# Minibinder variants against a CheW-like domain-containing protein

Target, a CheW-like domain-containing protein from Pseudomonadota: MNAPQRDIRGVMITVNEGRLLLPNASVAEVITYSEPEPVENAPEWLLGRIRWRGWRLPLLSFSRFAGWSKEDGQLGAKVAVLKALGGNPKLPYFAVLSQGFPRLVTVARSALAEAHDIKELPLGIHSRVTLNDDAAVVPDLLSLELLIDKALNQAA

Starting minibinder, 63 residues: LEYRFPNKDKETFLQGFPNPVFLEERKMADNITQYIWQDGDGDLYYLNYDSLTDIVTVDFEAR

Predicted starting complex, target first:
């Protein structure tokens, strides 16, 4: 039973050297990692393309993108397929590498705290938060979508 | 939110939730068996096993 003001469902994704918190509605499906088809001349965070439901999706490593660590899809890795909300018909979905199964979490407003010490957030990060003492990053999904599209166009 | 993975990963998937409890098994089709689990928070997880592909898909029902 929810409190009068509803808790929301988020998805917690573990990446190398960090955790991402996404709205549940942003995640279309979680699948098993498979080796992506490389994209020539792509930045290192764009791991390649994977096949999903008749689509070829770009797969990114957020840890590499954010400059946190090298990250590869190996034993136990999963892929979170995300809905692209920018209305680009050539990029309706994109994917993020996950270390293990992303977890469905309940986000109560009382359990979520934003970090106030940071004056400037890196590109692709909307906010840094703590959920029940677990530090996480909320990605700027629209910015990521635009950067992925830019990277794919420049690689072609 | 939907999960899709090989049956061999089923235990790892379930171990990611607090206190998973098996509730029920349903035959949905000749090749599809549904297993219903509940976690310690009361959420229901519908694991649909396809014996032709050896793939599990999971749907959630929040409580």
């Amino acid at each position: 039973m929810n409190a009068p003001q509803r808790d929301i469902r988020g998805v917690m994704i573990t990446v190398n050297e960090g955790r991402l918190l996404l709205p549940n509605a942003s995640v279309a499906e979680v699948i098993t990692y498979s080796e992506p088809e490389p994209v020539e001349n792509a930045p290192e965070w764009l791991l390649g393309r994977i096949r999903w439901r008749g689509w070829r999706l770009p797969l990114l490593s957020f840890s590499r993108f954010a400059g946190w660590s090298k990250e590869d899809g190996q034993l136990g890795a999963k892929v979170a397929v995300l809905k692209a909300l920018g209305g680009n018909p050539k990029l309706p979905y994109f994917a993020v590498l996950s270390q293990g199964f992303p977890r469905l979490v309940t986000v109560a407003r009382s359990a979520l705290a934003e970090a106030h010490d940071i004056k400037e957030l890196p590109l692709g990060i909307h906010s840094r938060v703590t959920l029940n003492d677990d530090a996480a990053v909320v990605p700027d999904l629209l910015s990521l979508e635009l950067l992925i599209d830019k990277a794919l166009n420049q690689a072609a | 939110l939907e999960y899709r993975f090989p049956n061999k990963d089923k235990e790892t998937f379930l171990q990611g939730f607090p206190n998973p409890v098996f509730l029920e098994e349903r035959k949905m089709a000749d090749n599809i068996t549904q297993y219903i689990w509940q976690d310690g928070d009361g959420d229901l997880y519908y694991l649909n096993y396809d014996s032709l592909t050896d793939i599990v898909t999971v749907d959630f029902e929040a409580r």

The site consists mostly of target strands and loops. The binder's first strand pairs with the backbone of target Val30, near the charged Glu29 and Arg53. Binder Tyr3, Phe5, Asp9, Thr12 and Phe13 gather around target Phe101, while binder Phe60 rests on target Leu104. Salt bridges join binder Glu2, Asp9 and Asp43 to target Arg53, Lys78 and Arg9, respectively.

All structures and shifts in binding described here come from computation, with nothing measured. Each candidate is built on the current lead, the best design so far, and compared with it.

## Candidate 1

Changing phenylalanine 13 to aspartate gives a binder predicted to bind more weakly. Phe13, in the first helix, lies against target Phe101, and the variant has no reliable pose. A small, charged side chain is probably a poor partner for that aromatic ring. The starting design remains the current lead.

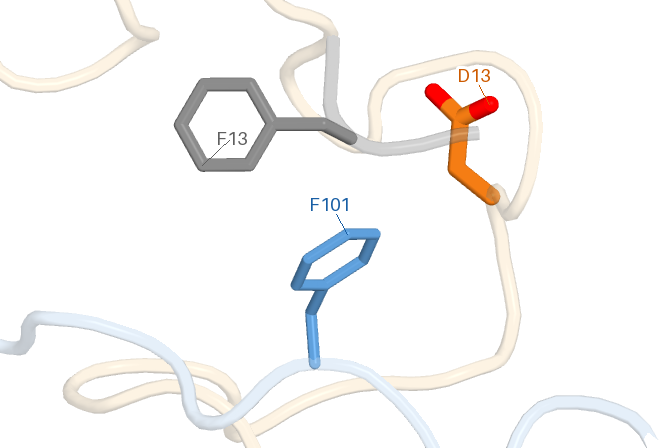
Phenylalanine 13 to aspartate beside target Phe101, overlaid on the earlier pose, with the old side chain gray, the new one orange and the target blue. In every panel, a dashed line is a polar contact in that particular model; some don't hold up in repeat predictions, and the text doesn't count them.

## Candidate 2

With alanine 62 changed to leucine, the design is predicted to bind more tightly. The alanine, in a loop at the chain's end, only grazes target Arg9, whereas leucine also reaches target Asn24 and Leu104. These contacts are light, but the larger side chain may cover more nonpolar surface. This becomes the current lead.

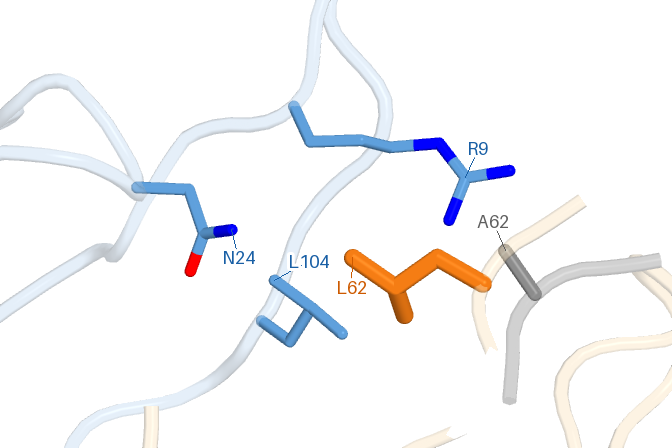
Alanine 62 to leucine, with target Arg9, Asn24 and Leu104.

## Candidate 3

This candidate changes leucine 1 to methionine and is predicted to bind far more weakly. Leu1 nestles against target Val27 and Leu104, but with methionine the binder cannot be placed with confidence. Both side chains are hydrophobic, and the contacts do not explain so large a loss. Leucine stays.

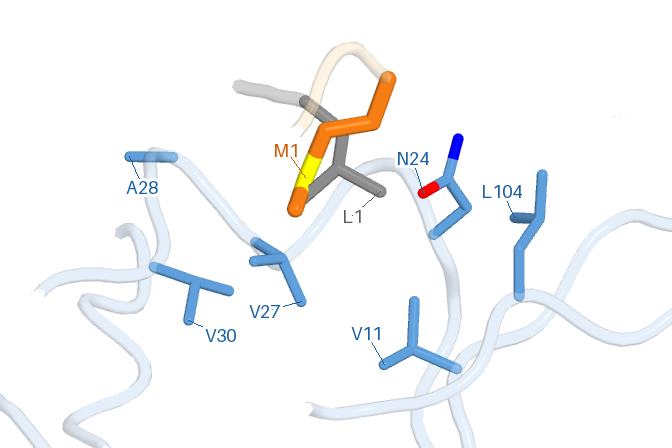
Leucine 1 to methionine among target residues including Val11, Val27 and Leu104.

## Candidate 4

Tyrosine 3 to valine, threonine 12 to phenylalanine and phenylalanine 60 to arginine together yield a design predicted to bind much more weakly. In the current lead, Tyr3 contacts target Val30, Phe101 and Pro102, Thr12 meets target Phe101, and Phe60 covers target Leu104. No dependable pose emerges. Lost aromatic packing, crowding and a charge beside leucine could each contribute.

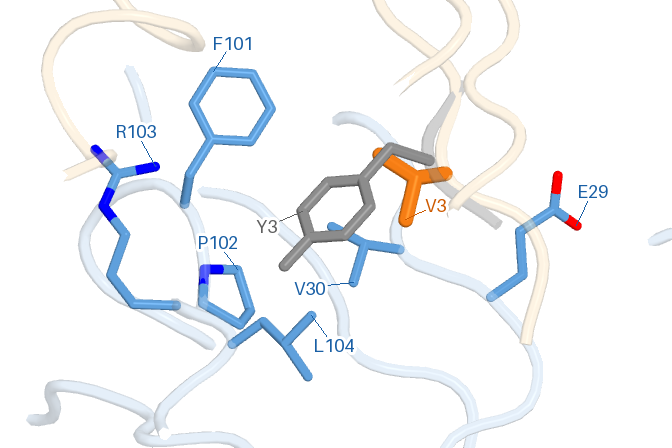
Tyrosine 3 to valine, overlaid on the earlier pose near target Val30, Phe101 and Pro102.

## Candidate 5

Changing glutamate 2 to arginine and phenylalanine 60 to valine produces a binder predicted to bind far more tightly. Glu2 pairs with target Arg53 but sits near the negative target Glu29. Arginine reverses this, lying against Glu29 with Arg53 as a like-charged neighbor, and keeps the backbone bond to target Val30. In the fifth strand, Val60 only brushes target Leu104.

Elsewhere, binder Leu1 gains packing with target Val11, and binder Tyr3 loses it with target Pro102. Relief of repulsion at Glu29 is a plausible cause of the gain, though neither change is tested alone. Both enter the current lead.

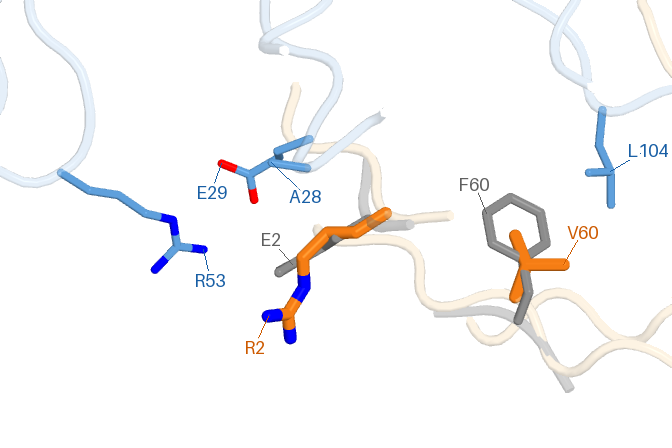
Glutamate 2 to arginine and phenylalanine 60 to valine, with target Glu29, Arg53 and Leu104.

## Candidate 6

With phenylalanine 13 to valine and arginine 63 to lysine, the binder is predicted to bind much more weakly, and its placement is uncertain. Phe13 contacts target Phe101 and makes a backbone hydrogen bond to target Arg103, while Arg63 merely skims target Arg9. Losing the ring is the likelier cause, as candidate 1 also suggests.

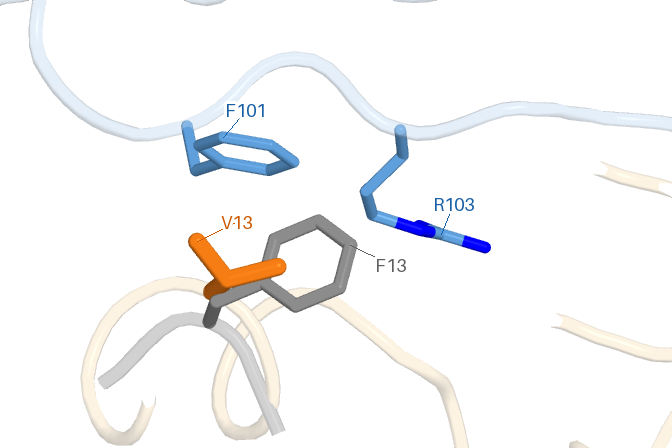
Phenylalanine 13 to valine, with target Phe101 and Arg103.

## Candidate 7

A design combining aspartate 9 to proline with leucine 62 to tyrosine is predicted to bind far more weakly. It finds no convincing pose. Proline cannot form Asp9's salt bridge to target Lys78 and may distort the first helix. Tyrosine may be too bulky where Leu62 now fits against target Arg9 and Leu104.

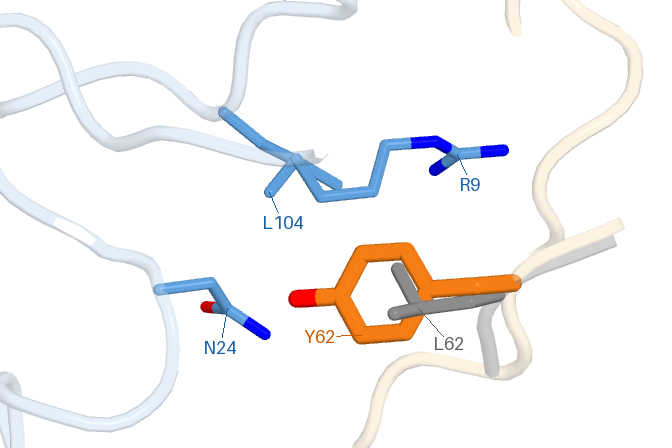
Leucine 62 to tyrosine, overlaid on the earlier pose near target Arg9, Asn24 and Leu104.

## Candidate 8

Here the changes are arginine 2 to lysine, arginine 4 to lysine and phenylalanine 13 to tyrosine, and the result is predicted to bind much more weakly. Position 2 loses its packing against target Glu29, and position 4 its backbone bond to target Val30. Tyr13 still meets target Phe101 but lacks the bond to target Arg103. Preserving charge and aromatic character appears insufficient.

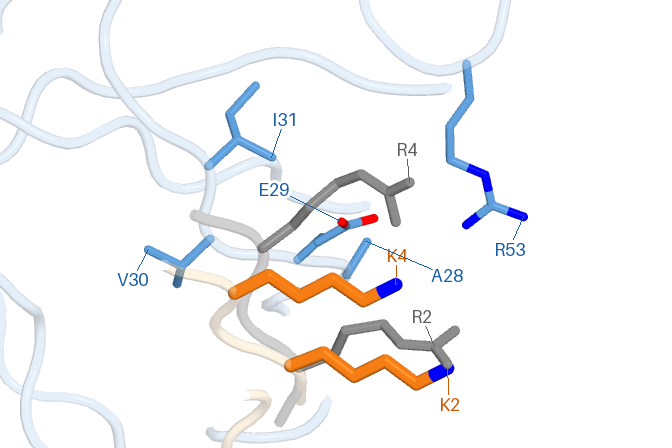
Arginines 2 and 4 to lysine, with target Glu29, Val30 and Arg53.

## Candidate 9

Arginine 4 to valine, glycine 16 to tyrosine and aspartate 43 to tyrosine give a candidate predicted to bind far more weakly. Val4 keeps the strand pairing and contacts target Glu29, while Tyr16 reaches target Gly100, Phe101 and Arg103. In the fourth strand, Tyr43 trades the salt bridge with target Arg9 for contacts with target Leu104 and Thr106. The lost bridge may outweigh these additions.

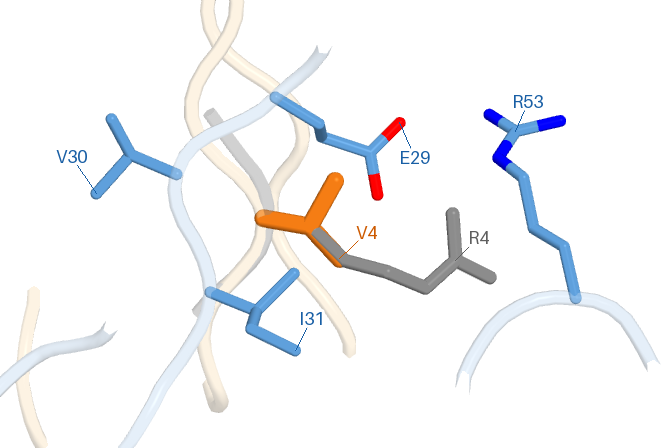
Arginine 4 to valine, with target Glu29, Val30, Ile31 and Arg53.

## Candidate 10

After aspartate 41 to leucine and aspartate 43 to tyrosine, the design is predicted to bind much more weakly. Loop residue Leu41 hardly reaches target Leu104. Tyr43 lies against target Arg9, Leu104 and Thr106, hydrogen bonding to the last, but the salt bridge is gone. Binder Val60 gains packing with Leu104 as binder Leu1 loses target Val11. Together with candidate 9, this suggests that Asp43's charge matters.

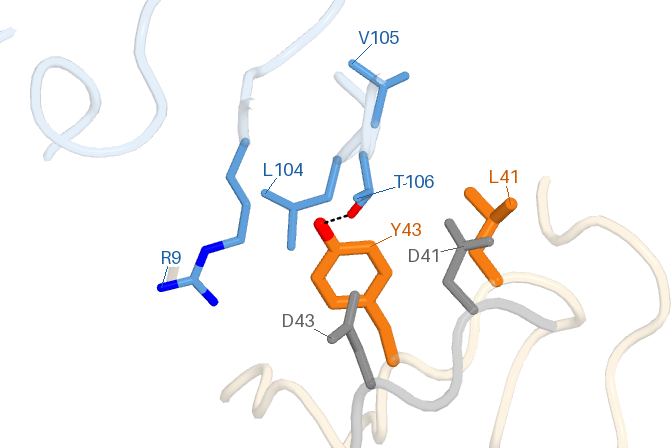
Aspartate 43 to tyrosine and aspartate 41 to leucine, with target Arg9, Leu104 and Thr106.

## Candidate 11

Changing only tyrosine 3 to aspartate leaves a binder predicted to bind far more weakly, with no trustworthy pose. Tyr3 spans target Val30 and Phe101 and hydrogen bonds to the backbone of target Pro102. Aspartate is probably too short and too polar to link these nonpolar surfaces.

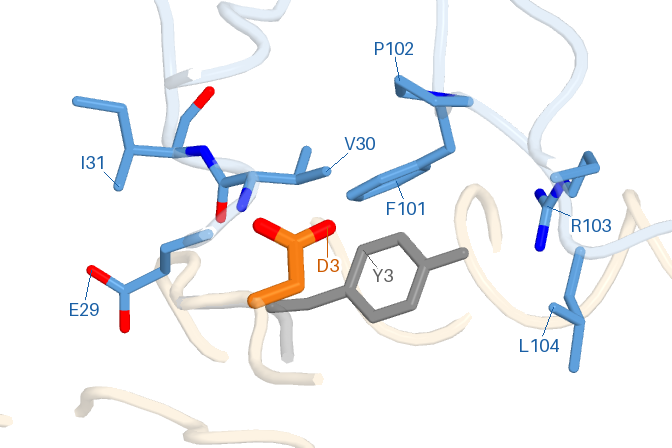
Tyrosine 3 to aspartate, overlaid on the earlier pose near target Val30, Phe101 and Pro102.

## Candidate 12

Carrying arginine 2 to lysine, arginine 4 to proline and phenylalanine 13 to tyrosine, this candidate is predicted to bind much more weakly. Its position on the target is unresolved. Proline lacks a backbone amide hydrogen and may break the pairing with target Val30. However, candidate 8 shares the other changes and fares badly without proline.

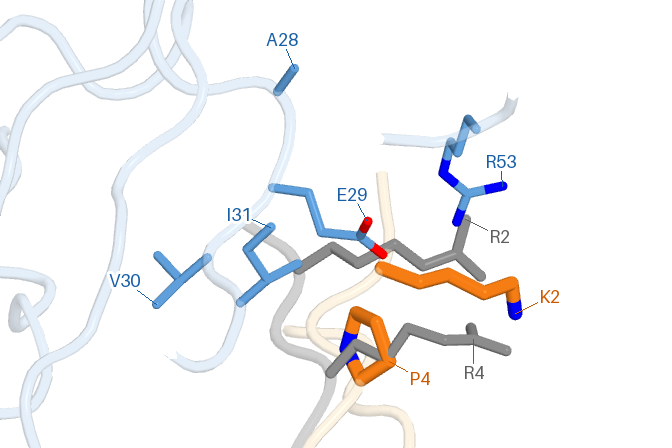
Arginine 4 to proline and arginine 2 to lysine, overlaid on the earlier pose near target Glu29, Val30 and Arg53.

## Candidate 13

With tyrosine 3 to threonine and leucine 62 to serine, the design is predicted to bind far more weakly. Thr3 still contacts target Val30 and Phe101 but loses the hydrogen bond to target Pro102. Ser62 gives up target Leu104 and only grazes target Arg9. Both smaller side chains probably bury less surface.

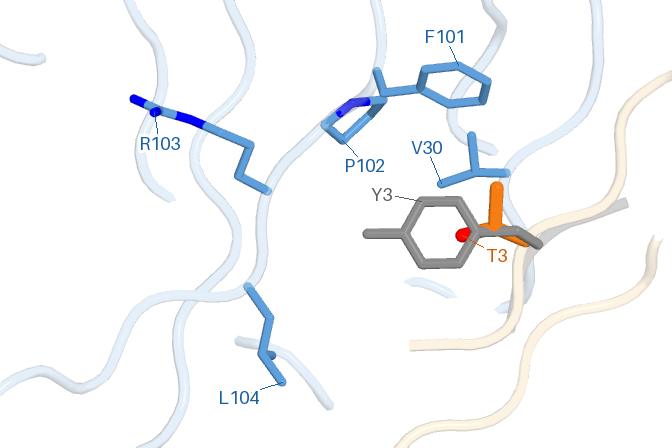
Tyrosine 3 to threonine, with target Val30, Phe101 and Pro102.

## Candidate 14

Arginine 2 to valine, phenylalanine 5 to aspartate and aspartate 43 to tyrosine make a binder predicted to bind much more weakly. The original side chains engage target Glu29, Phe101 and Arg9, respectively. With separate parts of the site disturbed and no reliable pose, the loss cannot be assigned to one change.

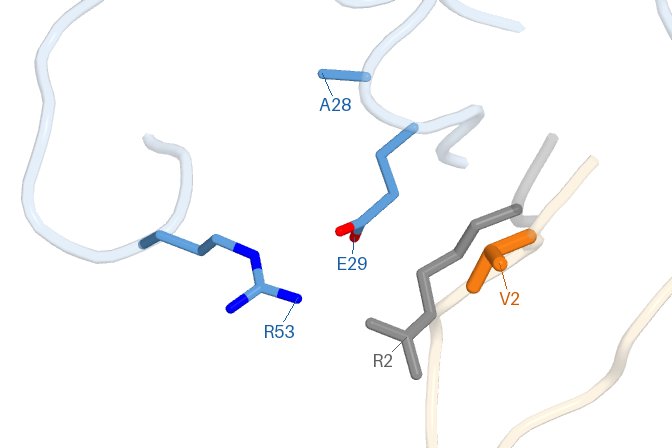
Arginine 2 to valine, with target Ala28, Glu29 and Arg53.

## Candidate 15

This candidate pairs phenylalanine 5 to leucine with arginine 63 to tryptophan and is predicted to bind far more weakly. Leu5 still touches target Phe101, but binder Asp9 and Thr12 no longer pack there, suggesting that Phe5 helps organize the cluster. Trp63 adds a backbone hydrogen bond to target Arg9, apparently without compensating. Candidate 5 remains the current lead.

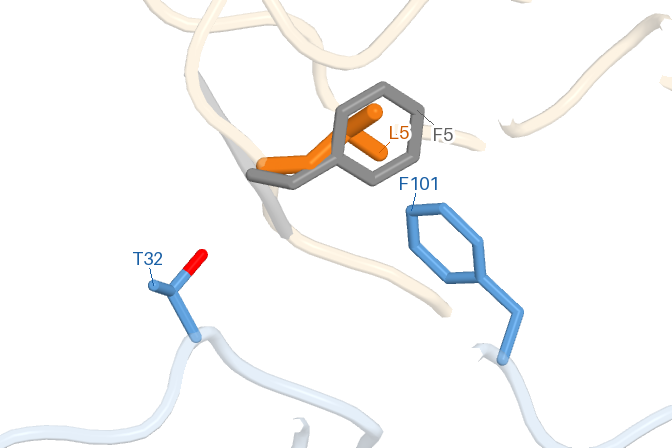
Phenylalanine 5 to leucine, with target Thr32 and Phe101.

## Candidate 16

Changing proline 6 to tyrosine, phenylalanine 17 to leucine and arginine 63 to alanine gives a design predicted to bind more tightly. Before and after, these positions only brush target Thr32, Arg103 and Arg9, respectively, so their contacts do not explain the gain. Removing proline may help the first strand pair, and removing Arg63 may ease repulsion from Arg9. All three pass into the current lead.

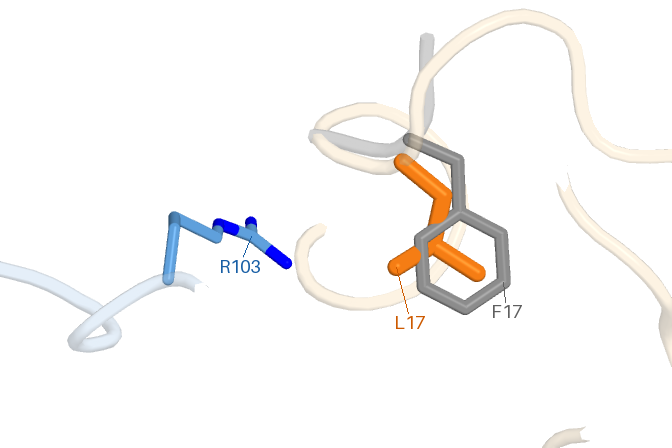
Phenylalanine 17 to leucine, with target Arg103.

## Candidate 17

With asparagine 7 to glycine, threonine 12 to isoleucine and serine 51 to lysine, the binder is predicted to bind about as tightly as before. Positions 7 and 51 make no lasting target contact in either design. Ile12 stays against target Phe101 and adds a backbone hydrogen bond to target Arg103, while binder Tyr6 settles onto target Thr32. The changes are not carried forward.

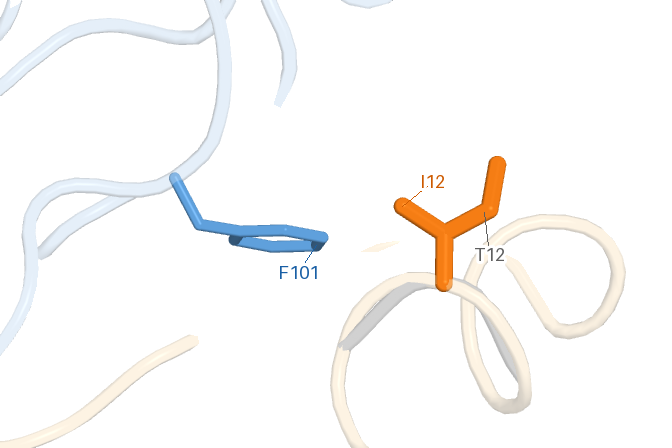
Threonine 12 to isoleucine, with target Phe101.

## Candidate 18

A candidate with aspartate 9 to methionine, threonine 12 to phenylalanine and leucine 17 to tyrosine is predicted to bind much more weakly and cannot be confidently placed. Methionine forfeits the salt bridge to target Lys78, and Phe12 may crowd target Phe101. Leu17 scarcely meets target Arg103, making that change a less obvious cause.

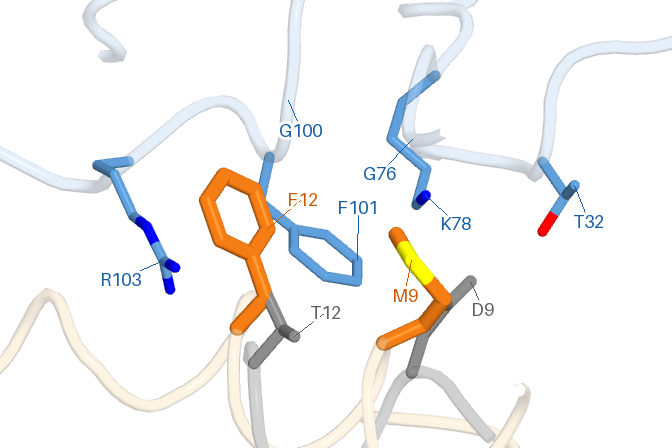
Aspartate 9 to methionine and threonine 12 to phenylalanine, overlaid on the earlier pose near target Lys78 and Phe101.

## Candidate 19

Leucine 1 to serine and arginine 4 to valine leave predicted binding about the same. Ser1 exchanges packing against target Val11, Val27 and Leu104 for hydrogen bonds to target Glu29 and Arg53. Val4 keeps the backbone bonds to target Val30 and Thr32, replaces a salt bridge to Glu29 with packing, and removes a like charge near Arg53.

Binder Arg2 shifts away from Glu29 and Arg53 to hydrogen bond with target Asn24 and the Val27 backbone. Gains and losses seem to balance, and the current lead is unchanged.

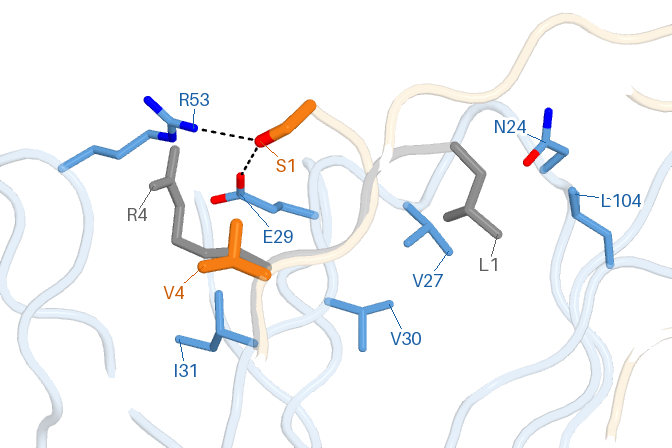
Arginine 4 to valine and leucine 1 to serine, with target Val27, Glu29, Val30 and Arg53.

## What the target wants from a binder

Candidate 16 ranks best overall and is predicted to bind far more tightly than the start, with a confidently modelled interface. It differs from the start by carrying Arg2, Tyr6, Leu17, Val60, Leu62 and Ala63.

Final sequence: LRYRFYNKDKETFLQGLPNPVFLEERKMADNITQYIWQDGDGDLYYLNYDSLTDIVTVDVELA

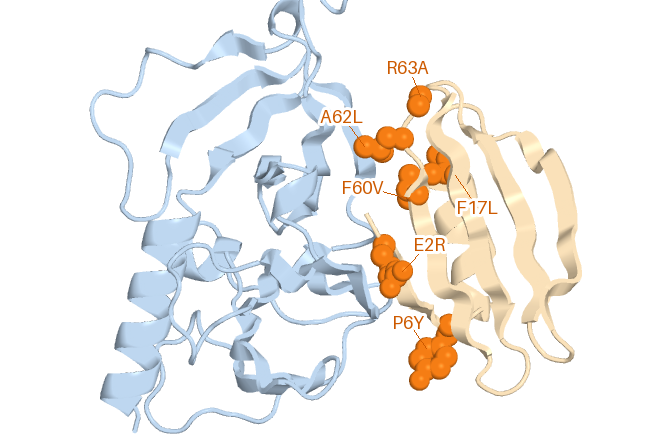
The final complex, with the target pale blue, the binder pale orange and side chains that differ from the start as orange spheres.

The predictions favor a first strand whose positions 2 and 4 pair with the target backbone at Val30 and Thr32. The best designs place arginine at position 2, beside target Glu29. Around target Phe101, they keep binder Tyr3, Phe5 and Phe13, with threonine or isoleucine at position 12. They also retain Asp9 and Asp43 opposite target Lys78 and Arg9, and use the moderately sized hydrophobic Val60 and Leu62 against target Leu104. Leucine suits binder position 1, although serine is tolerated alongside Val4.

The clearest things to avoid, each isolated by a single change, are aspartate at positions 3 or 13 and methionine at position 1. Combined changes also argue, less directly, against shrinking the rings around target Phe101, giving up either aspartate salt bridge, adding aromatic bulk at positions 12 or 62, and putting proline at positions 4 or 9.